Engineer: The target is a glutamine amidotransferase domain-containing protein from Phycisphaerae: MATILVLQHSKVGAGRLGATLRDHAFTLDIRKVAIPVEQGGDPMPDSLDGYQGVLLLGGPAYPDQNDDWILKELDLIKEAHAKELPLIGICLGHQLIARALGGEVAKMDKPEWGFETVELTVPGQIDSSLGGIPWSCPQFQSHTYEVTTPPPGAVVLAKNDNCGVQIFRAGQRTFGFQFHFEADGTMLEFFEKTDADLMAEAGITSSHFRAQTIEHYDMFARVADRLCVNLVTYAFPFSSLTHA

The starting minibinder has 74 residues: MKTTEERMEDKGHEAIGFILRVDLSQFSSEEEFIRFVEEQFDEFLSPFDPTDPDYIRIKKSILARARIFFRKLR

Co-folded model of the target and the binder:
Amino acid sequence: MATILVLQHSKVGAGRLGATLRDHAFTLDIRKVAIPVEQGGDPMPDSLDGYQGVLLLGGPAYPDQNDDWILKELDLIKEAHAKELPLIGICLGHQLIARALGGEVAKMDKPEWGFETVELTVPGQIDSSLGGIPWSCPQFQSHTYEVTTPPPGAVVLAKNDNCGVQIFRAGQRTFGFQFHFEADGTMLEFFEKTDADLMAEAGITSSHFRAQTIEHYDMFARVADRLCVNLVTYAFPFSSLTHA
Amino acid sequence: MKTTEERMEDKGHEAIGFILRVDLSQFSSEEEFIRFVEEQFDEFLSPFDPTDPDYIRIKKSILARARIFFRKLR
Repeated sequence: MATILVLQHSKVGAGRLGATLRDHAFTLDIRKVAIPVEQGGDPMPDSLDGYQGVLLLGGPAYPDQNDDWILKELDLIKEAHAKELPLIGICLGHQLIARALGGEVAKMDKPEWGFETVELTVPGQIDSSLGGIPWSCPQFQSHTYEVTTPPPGAVVLAKNDNCGVQIFRAGQRTFGFQFHFEADGTMLEFFEKTDADLMAEAGITSSHFRAQTIEHYDMFARVADRLCVNLVTYAFPFSSLTHA
Repeated sequence: MKTTEERMEDKGHEAIGFILRVDLSQFSSEEEFIRFVEEQFDEFLSPFDPTDPDYIRIKKSILARARIFFRKLR
């Protein structure tokens, strides 16, 4: 039985990526680690023994803070990476991976929200994990922090005018994604409903976002589904992965 | 220090990476694609014993993933 640890930092779940993992017969151990255990949260695991991969989701926390759960998560990130376990971070998770592995994160002057173009770098155009991904495509963004320096030795696979590190790969099996490719239509509605202040700060109205959605959702969704299938097919071990 | 199984895993990873970049429209059926994937897997793992239980297990996994990949994206 292959079990993936999912660290959930908000009400937002694993979306398309979680569904794709389940389609490939993975079991998800979902832990709500940003809520204290005494308030109904889940404990951080002591180690990654028994897990075949790790997924780190987005959330409202700031990646440069030192709350106890953040510090514990940074230690688990280092363990996953050192063991060459598949490790995928989305938004906050992407930023925490960068921080844990020696990169840098910082607050942006202006948040990135809505459907924005993401462009593959030259390394991204040839990376095995991004086969069949268009070199320029819309993706959904909702973030106020960015990775300003990727981990030493990491390869930046995508960028845009707003954010220079949209995708990075560190080693063979560690990936960070700034954008929310995991979001389905229901999740996009949830972001619109809950992110009013962030949308205003980014200069995006609901009518503008709905127009973006009409124009871009179908391509966004096709690319997002391809990316999920690519990652699960490529990054995860083939049979009896044991911790190295 | 890599075991024989770990080296097979590395080669399987390279094989699947190659397969992810192949244009699926060139295949007229799932069976044609799976035959291609099997040929590529065996080529990438040509230094290894194809009767090794780990070889067989890894091949089975890759072929299963390739079927899901083709069905979802074709």

Where do they meet?

Analyst: Binder helices 1 and 3 lie against target residues R226 to S239, with further contacts around D23, H24, Q125 to G131, and Q172. Structures and binding outcomes here all come from computed models, not measurements.

Engineer: Binder H13 touches target Q172 and Y234, R21 hydrogen-bonds to the backbone of Q125 and D127, and F69 rests on R226 and V229. Is H13W/R21V/F69L predicted to gain affinity?

Analyst: No, predicted affinity falls, so the starting design remains the incumbent. The candidate has no reliable modelled placement, so contacts cannot explain the loss.

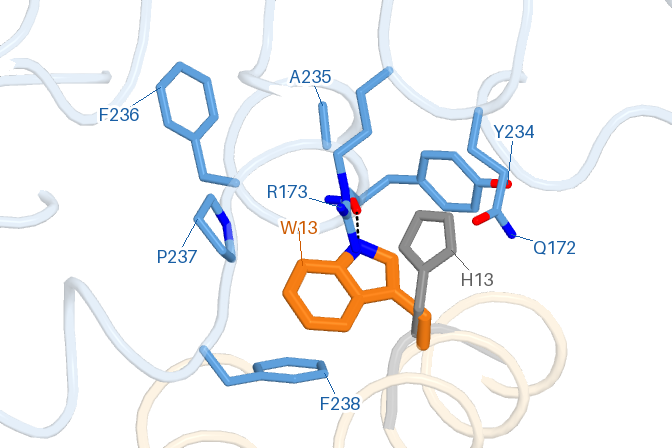
H13W near target Q172 and Y234, with the old side chain gray, the new one orange and target residues blue. Only one of the repeated predictions is pictured each time, with dashes for its possible hydrogen bonds; a bond that most other predictions lack is treated as absent in the text.

Engineer: On helix 1, E5 has no stable contact, E9 meets target F238, and R21 has those backbone bonds. Does E5S/E9F/R21N push predicted affinity up or down?

Analyst: Down. F9 lies against target R173, F238 and L241, but N21 only grazes S128, G131 and G132. Asparagine may be too short to replace arginine's hydrogen bonds, though its effect is not isolated.

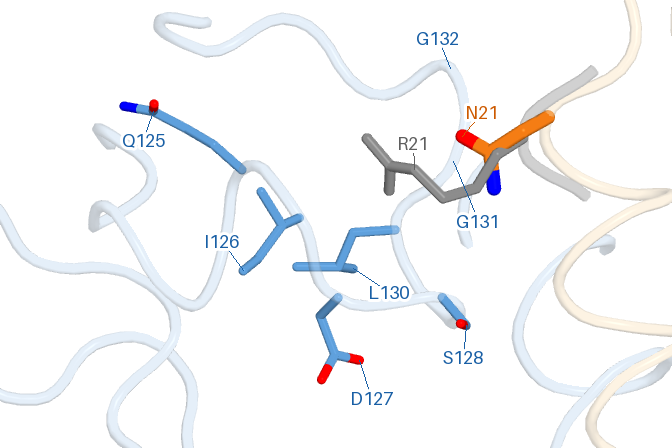
R21N beside target Q125, D127 and G131.

Engineer: Would H13Q alone, replacing the ring against target Q172 and Y234, make a weaker binder?

Analyst: Stronger, in fact, by prediction, and it becomes the incumbent. Q13 still touches target Y234 and hydrogen-bonds to R173 and the Q172 backbone. A flexible, neutral amide plausibly suits these polar partners.

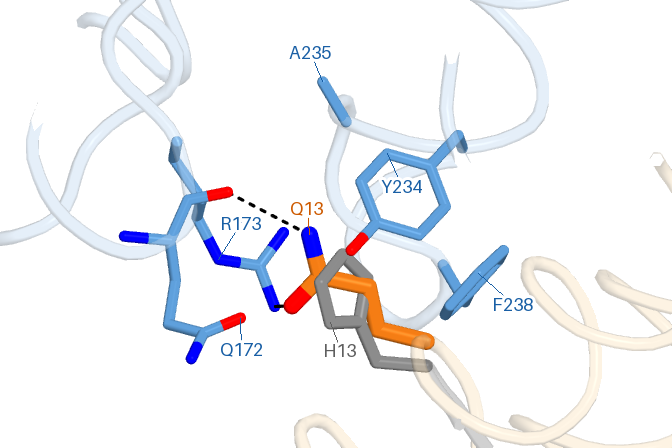
H13Q beside target Q172, R173 and Y234.

Engineer: Binder A15 on helix 1 and P47 in a loop lack stable contacts, while R57 on helix 3 touches target S239 and H243. Verdict on A15L/P47E/R57M?

Analyst: Beneficial in the prediction, and all three carry forward. M57 contacts target F238 and S239, and binder L20 gains S129. Methionine may suit the aromatic ring, but the other mutations could contribute. In this incumbent, Q13 bonds to the target's Y234 backbone instead.

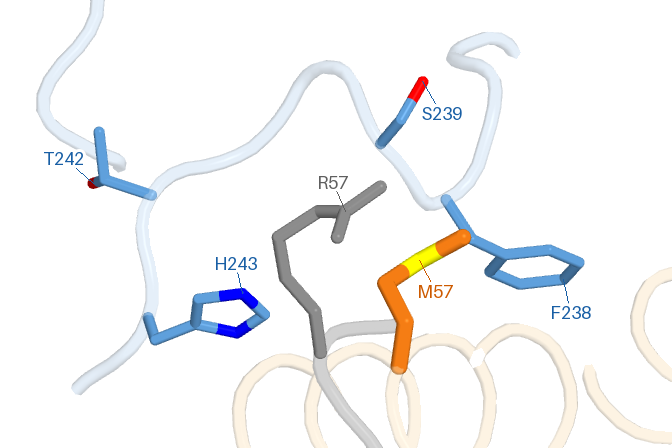
R57M beside target F238, S239 and H243.

Engineer: Does D10E/Q13K/E43K make the binder stick better? Of these, only Q13 steadily touches the target, at Y234.

Analyst: No, predicted binding is far worse. K13 touches target Y234 and F238 but brings its positive charge near R173, and binder L20 loses S129 and Y234. Repulsion is a plausible contributor.

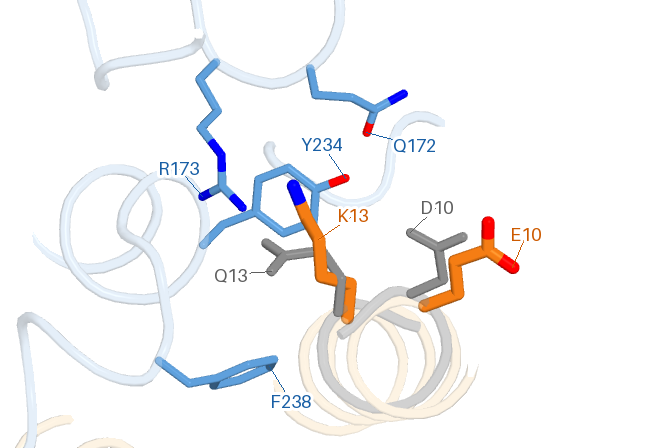
Q13K and D10E with target R173, Y234 and F238.

Engineer: Binder L20 nestles against target S129, N230, T233 and Y234, while I68 on helix 3 touches H24. Is L20N/I68Y an affinity gain?

Analyst: No, predicted affinity drops sharply. Y68 reaches target T20, D23, H24 and V229, but N20 keeps only its backbone hydrogen bond to R226. Losing leucine's packing probably outweighs anything tyrosine adds.

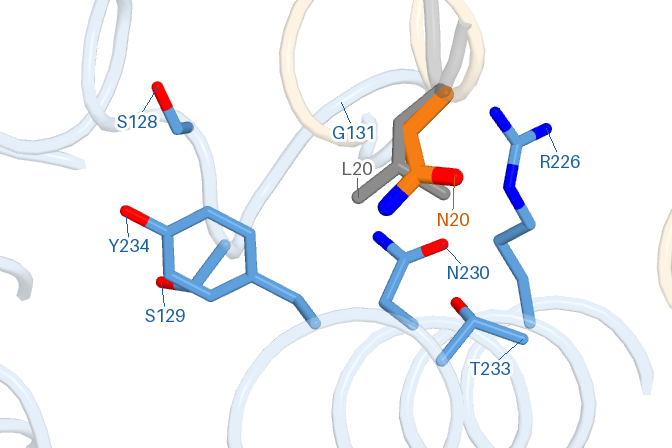
L20N among target R226, N230, T233 and Y234.

Engineer: I58, on helix 3, leans on target F238. Which way does I58V move predicted affinity?

Analyst: Neither way, it seems, so the incumbent keeps isoleucine. Valine still reaches F238, suggesting that a slightly smaller hydrophobic side chain suffices.

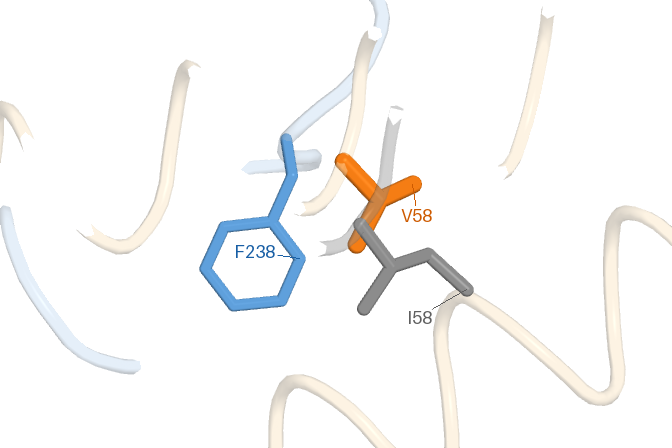
I58V beside target F238.

Engineer: L20W/L73Q changes the leucine against target N230, T233 and Y234, and another on helix 3 against R226. Is this a weaker binder?

Analyst: Yes, it is predicted to be far weaker. No dependable pose emerges, so crowding by tryptophan is only a guess.

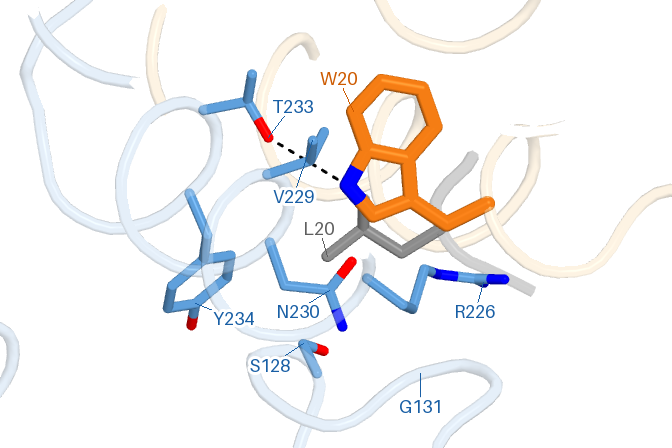
L20W near target N230, T233 and Y234.

Engineer: And the verdict on L20F alone, at that same patch around target N230?

Analyst: Strongly detrimental, as modelled. F20 retains most of leucine's partners and trades target S129 for G131, but binder I16 loses T233 and F69 loses V229. The larger ring may displace neighbouring contacts, despite new ones forming elsewhere.

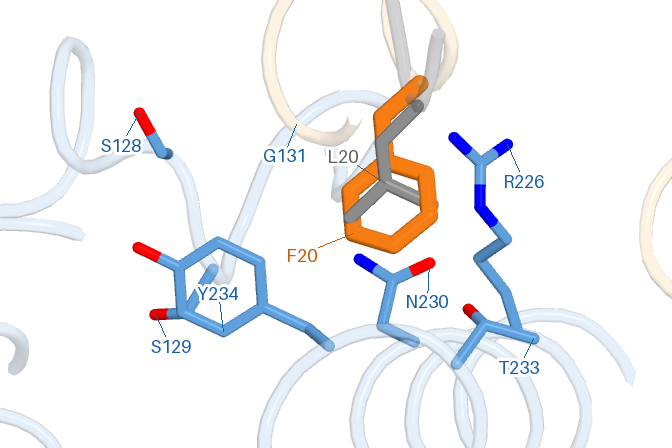
L20F among target G131, N230 and Y234.

Engineer: I16, on helix 1, sits against target T233, Y234 and F238. Does I16Y improve binding?

Analyst: No, computed binding is much worse.  Y16 keeps those partners and adds a hydrogen bond to T233, but the candidate that precedes it in the series needs considering first.

Engineer: That is I68Q, replacing the helix 3 isoleucine against target H24. Does it stick better?

Analyst: No, predicted binding stays roughly where it was, and I68 is retained. Glutamine also touches H24, so this contact apparently does not require a hydrophobic residue.

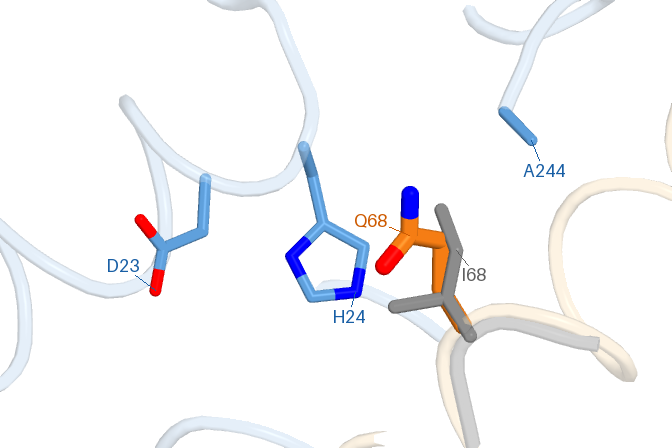
I68Q beside target D23 and H24.

Engineer: Back to I16Y, then, replacing the isoleucine against target T233, Y234 and F238. Why is it no gain?

Analyst: Alongside the large predicted loss, binder L20 loses target S129 and T233, and M57 loses F238. Tyrosine's bulk probably disturbs the surrounding fit more than its hydrogen bond helps.

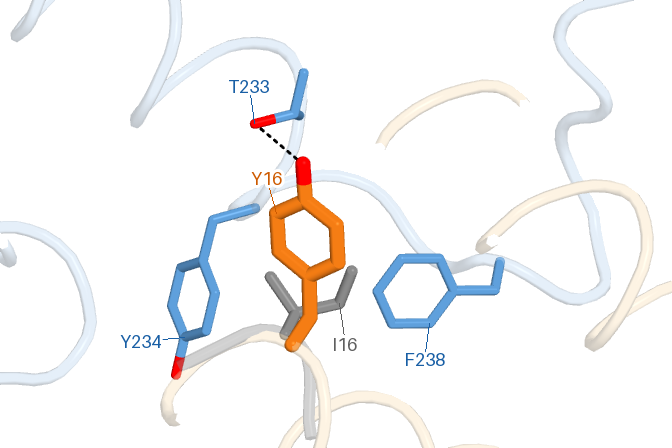
I16Y against target T233, Y234 and F238.

Engineer: Binder D10 and L15 have no stable contacts, while M57 touches target F238 and S239. Does D10E/L15A/M57R send predicted affinity up or down?

Analyst: Far down. R57 touches target S239 and T242 but leaves F238. That fits a preference for methionine, though L15 might support the binder's fold and D10E could also cost something.

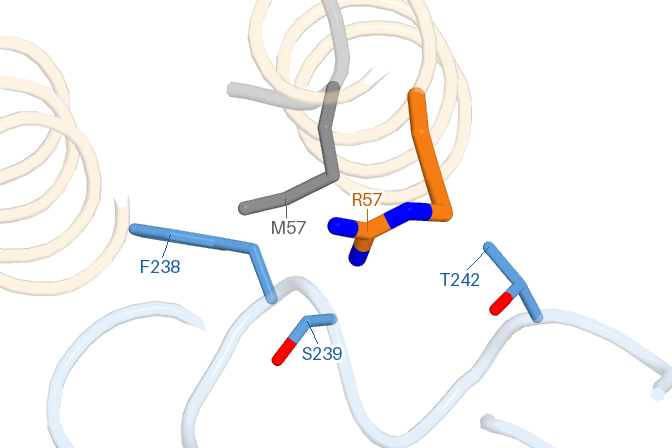
M57R beside target F238, S239 and T242.

Engineer: D10N/I16E/I58Y includes both the helix 1 and a helix 3 isoleucine that touch target F238. Does it weaken the binder?

Analyst: Yes, greatly, in the prediction. There is no trustworthy pose to interpret, although burying a charge at position 16 would be expected to be costly.

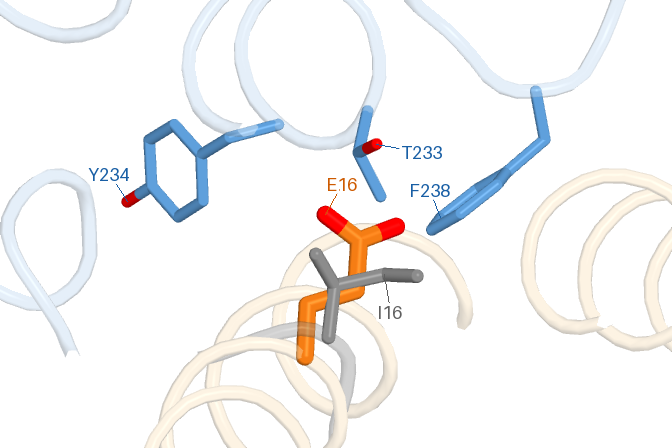
I16E laid onto the earlier design's pose, near target T233, Y234 and F238.

Engineer: R65, on helix 3, hydrogen-bonds to the target backbone at T233, F236 and P237. Verdict on R65I?

Analyst: Severely detrimental to predicted binding. I65 touches target T233, F238 and L241, but its side chain cannot donate hydrogen bonds, and binder L20 loses much of its packing. Arginine probably anchors this stretch through its backbone carbonyls.

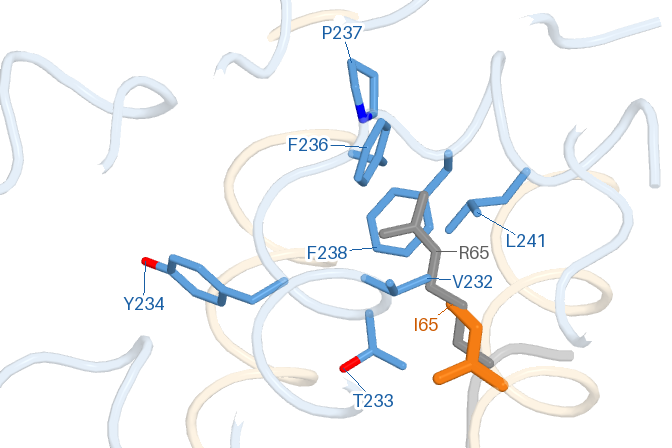
R65I beside target T233, F236 and P237.

Engineer: Binder Q13 and L20 both touch target Y234, and F69 meets R226 and V229. Does Q13R/L20E/F69H stick better?

Analyst: No, predicted binding is far worse, and the placement is uncertain. A positive charge near target R173 and a carboxylate in leucine's place are both suspects, without contacts to confirm either.

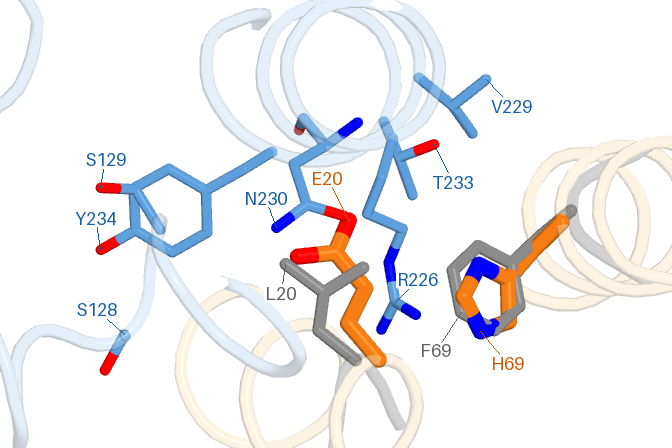
L20E and F69H laid onto the earlier design's pose, near target R226, V229 and Y234.

Engineer: Neither E5 nor I19, on helix 1, holds a stable target contact. Is E5K/I19L an affinity gain?

Analyst: Yes, predicted affinity improves, making this the incumbent. Neither new residue steadily touches the target, and binder I16 loses F238, so the contacts do not explain the gain.

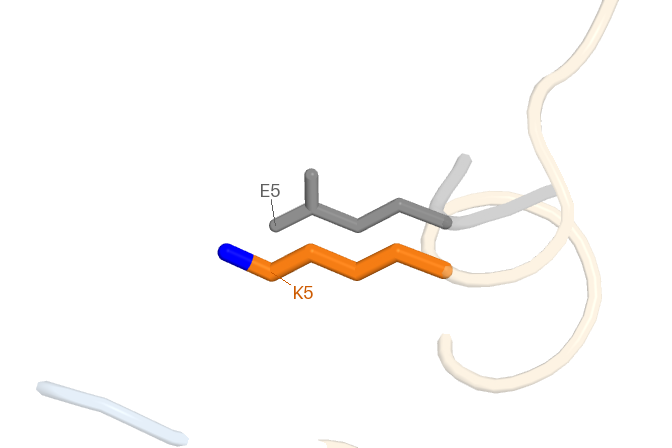
E5K, with no target residue close enough to draw.

Engineer: Binder Q13 bonds to the target backbone at Y234, and S61, on helix 3, at F238 and L241. Does Q13W/S61G raise or lower predicted affinity?

Analyst: It lowers it. W13 spreads over target Y234, F236, P237 and F238, while G61 only brushes the surface. Those hydrogen bonds disappear and binder I16 loses T233 and Y234, so either mutation could be responsible.

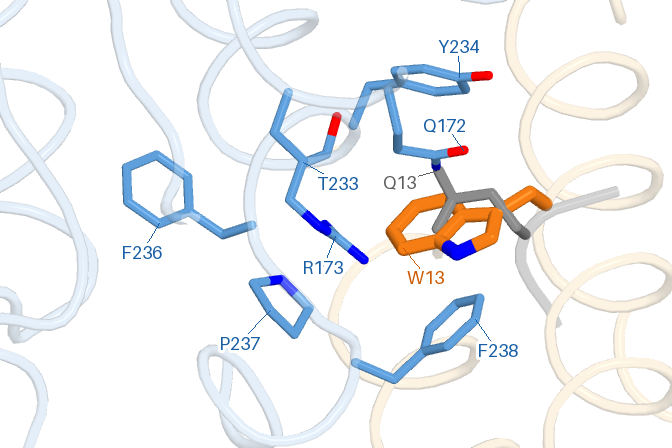
Q13W beside target Y234, F236, P237 and F238.

Engineer: Which design comes out best overall?

Analyst: The one carrying E5K/H13Q/A15L/I19L/P47E/R57M, predicted to bind far better than the start, with a confidently modelled interface: MKTTKERMEDKGQELIGFLLRVDLSQFSSEEEFIRFVEEQFDEFLSEFDPTDPDYIMIKKSILARARIFFRKLR

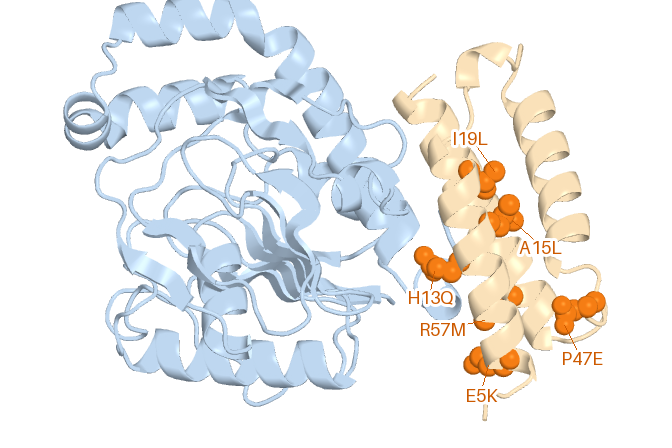
The final complex, with the target pale blue, the binder pale orange and side chains that differ from the start as orange spheres.

Engineer: What does this target want from a binder?

Analyst: The predictions favor medium-sized aliphatic residues, I16 and L20, against target T233 and Y234, and a hydrophobic group of M57, I58 and I62 around target F238. They favor hydrogen bonds to the target backbone from R65 and a neutral Q13, and probably from R21 and S61. Binder F69 and L73 cover target R226 and V229, and K72 pairs with D23, though their separate contributions are unknown.

Position 58 tolerates valine and position 68 glutamine. The changes to avoid are aromatic bulk at 16 or 20 and loss of R65's hydrogen bonds. Less certainly, since the evidence comes from combined mutations, the predictions also disfavor acidic or small polar residues in the aliphatic patch, and tryptophan or positive charge at 13.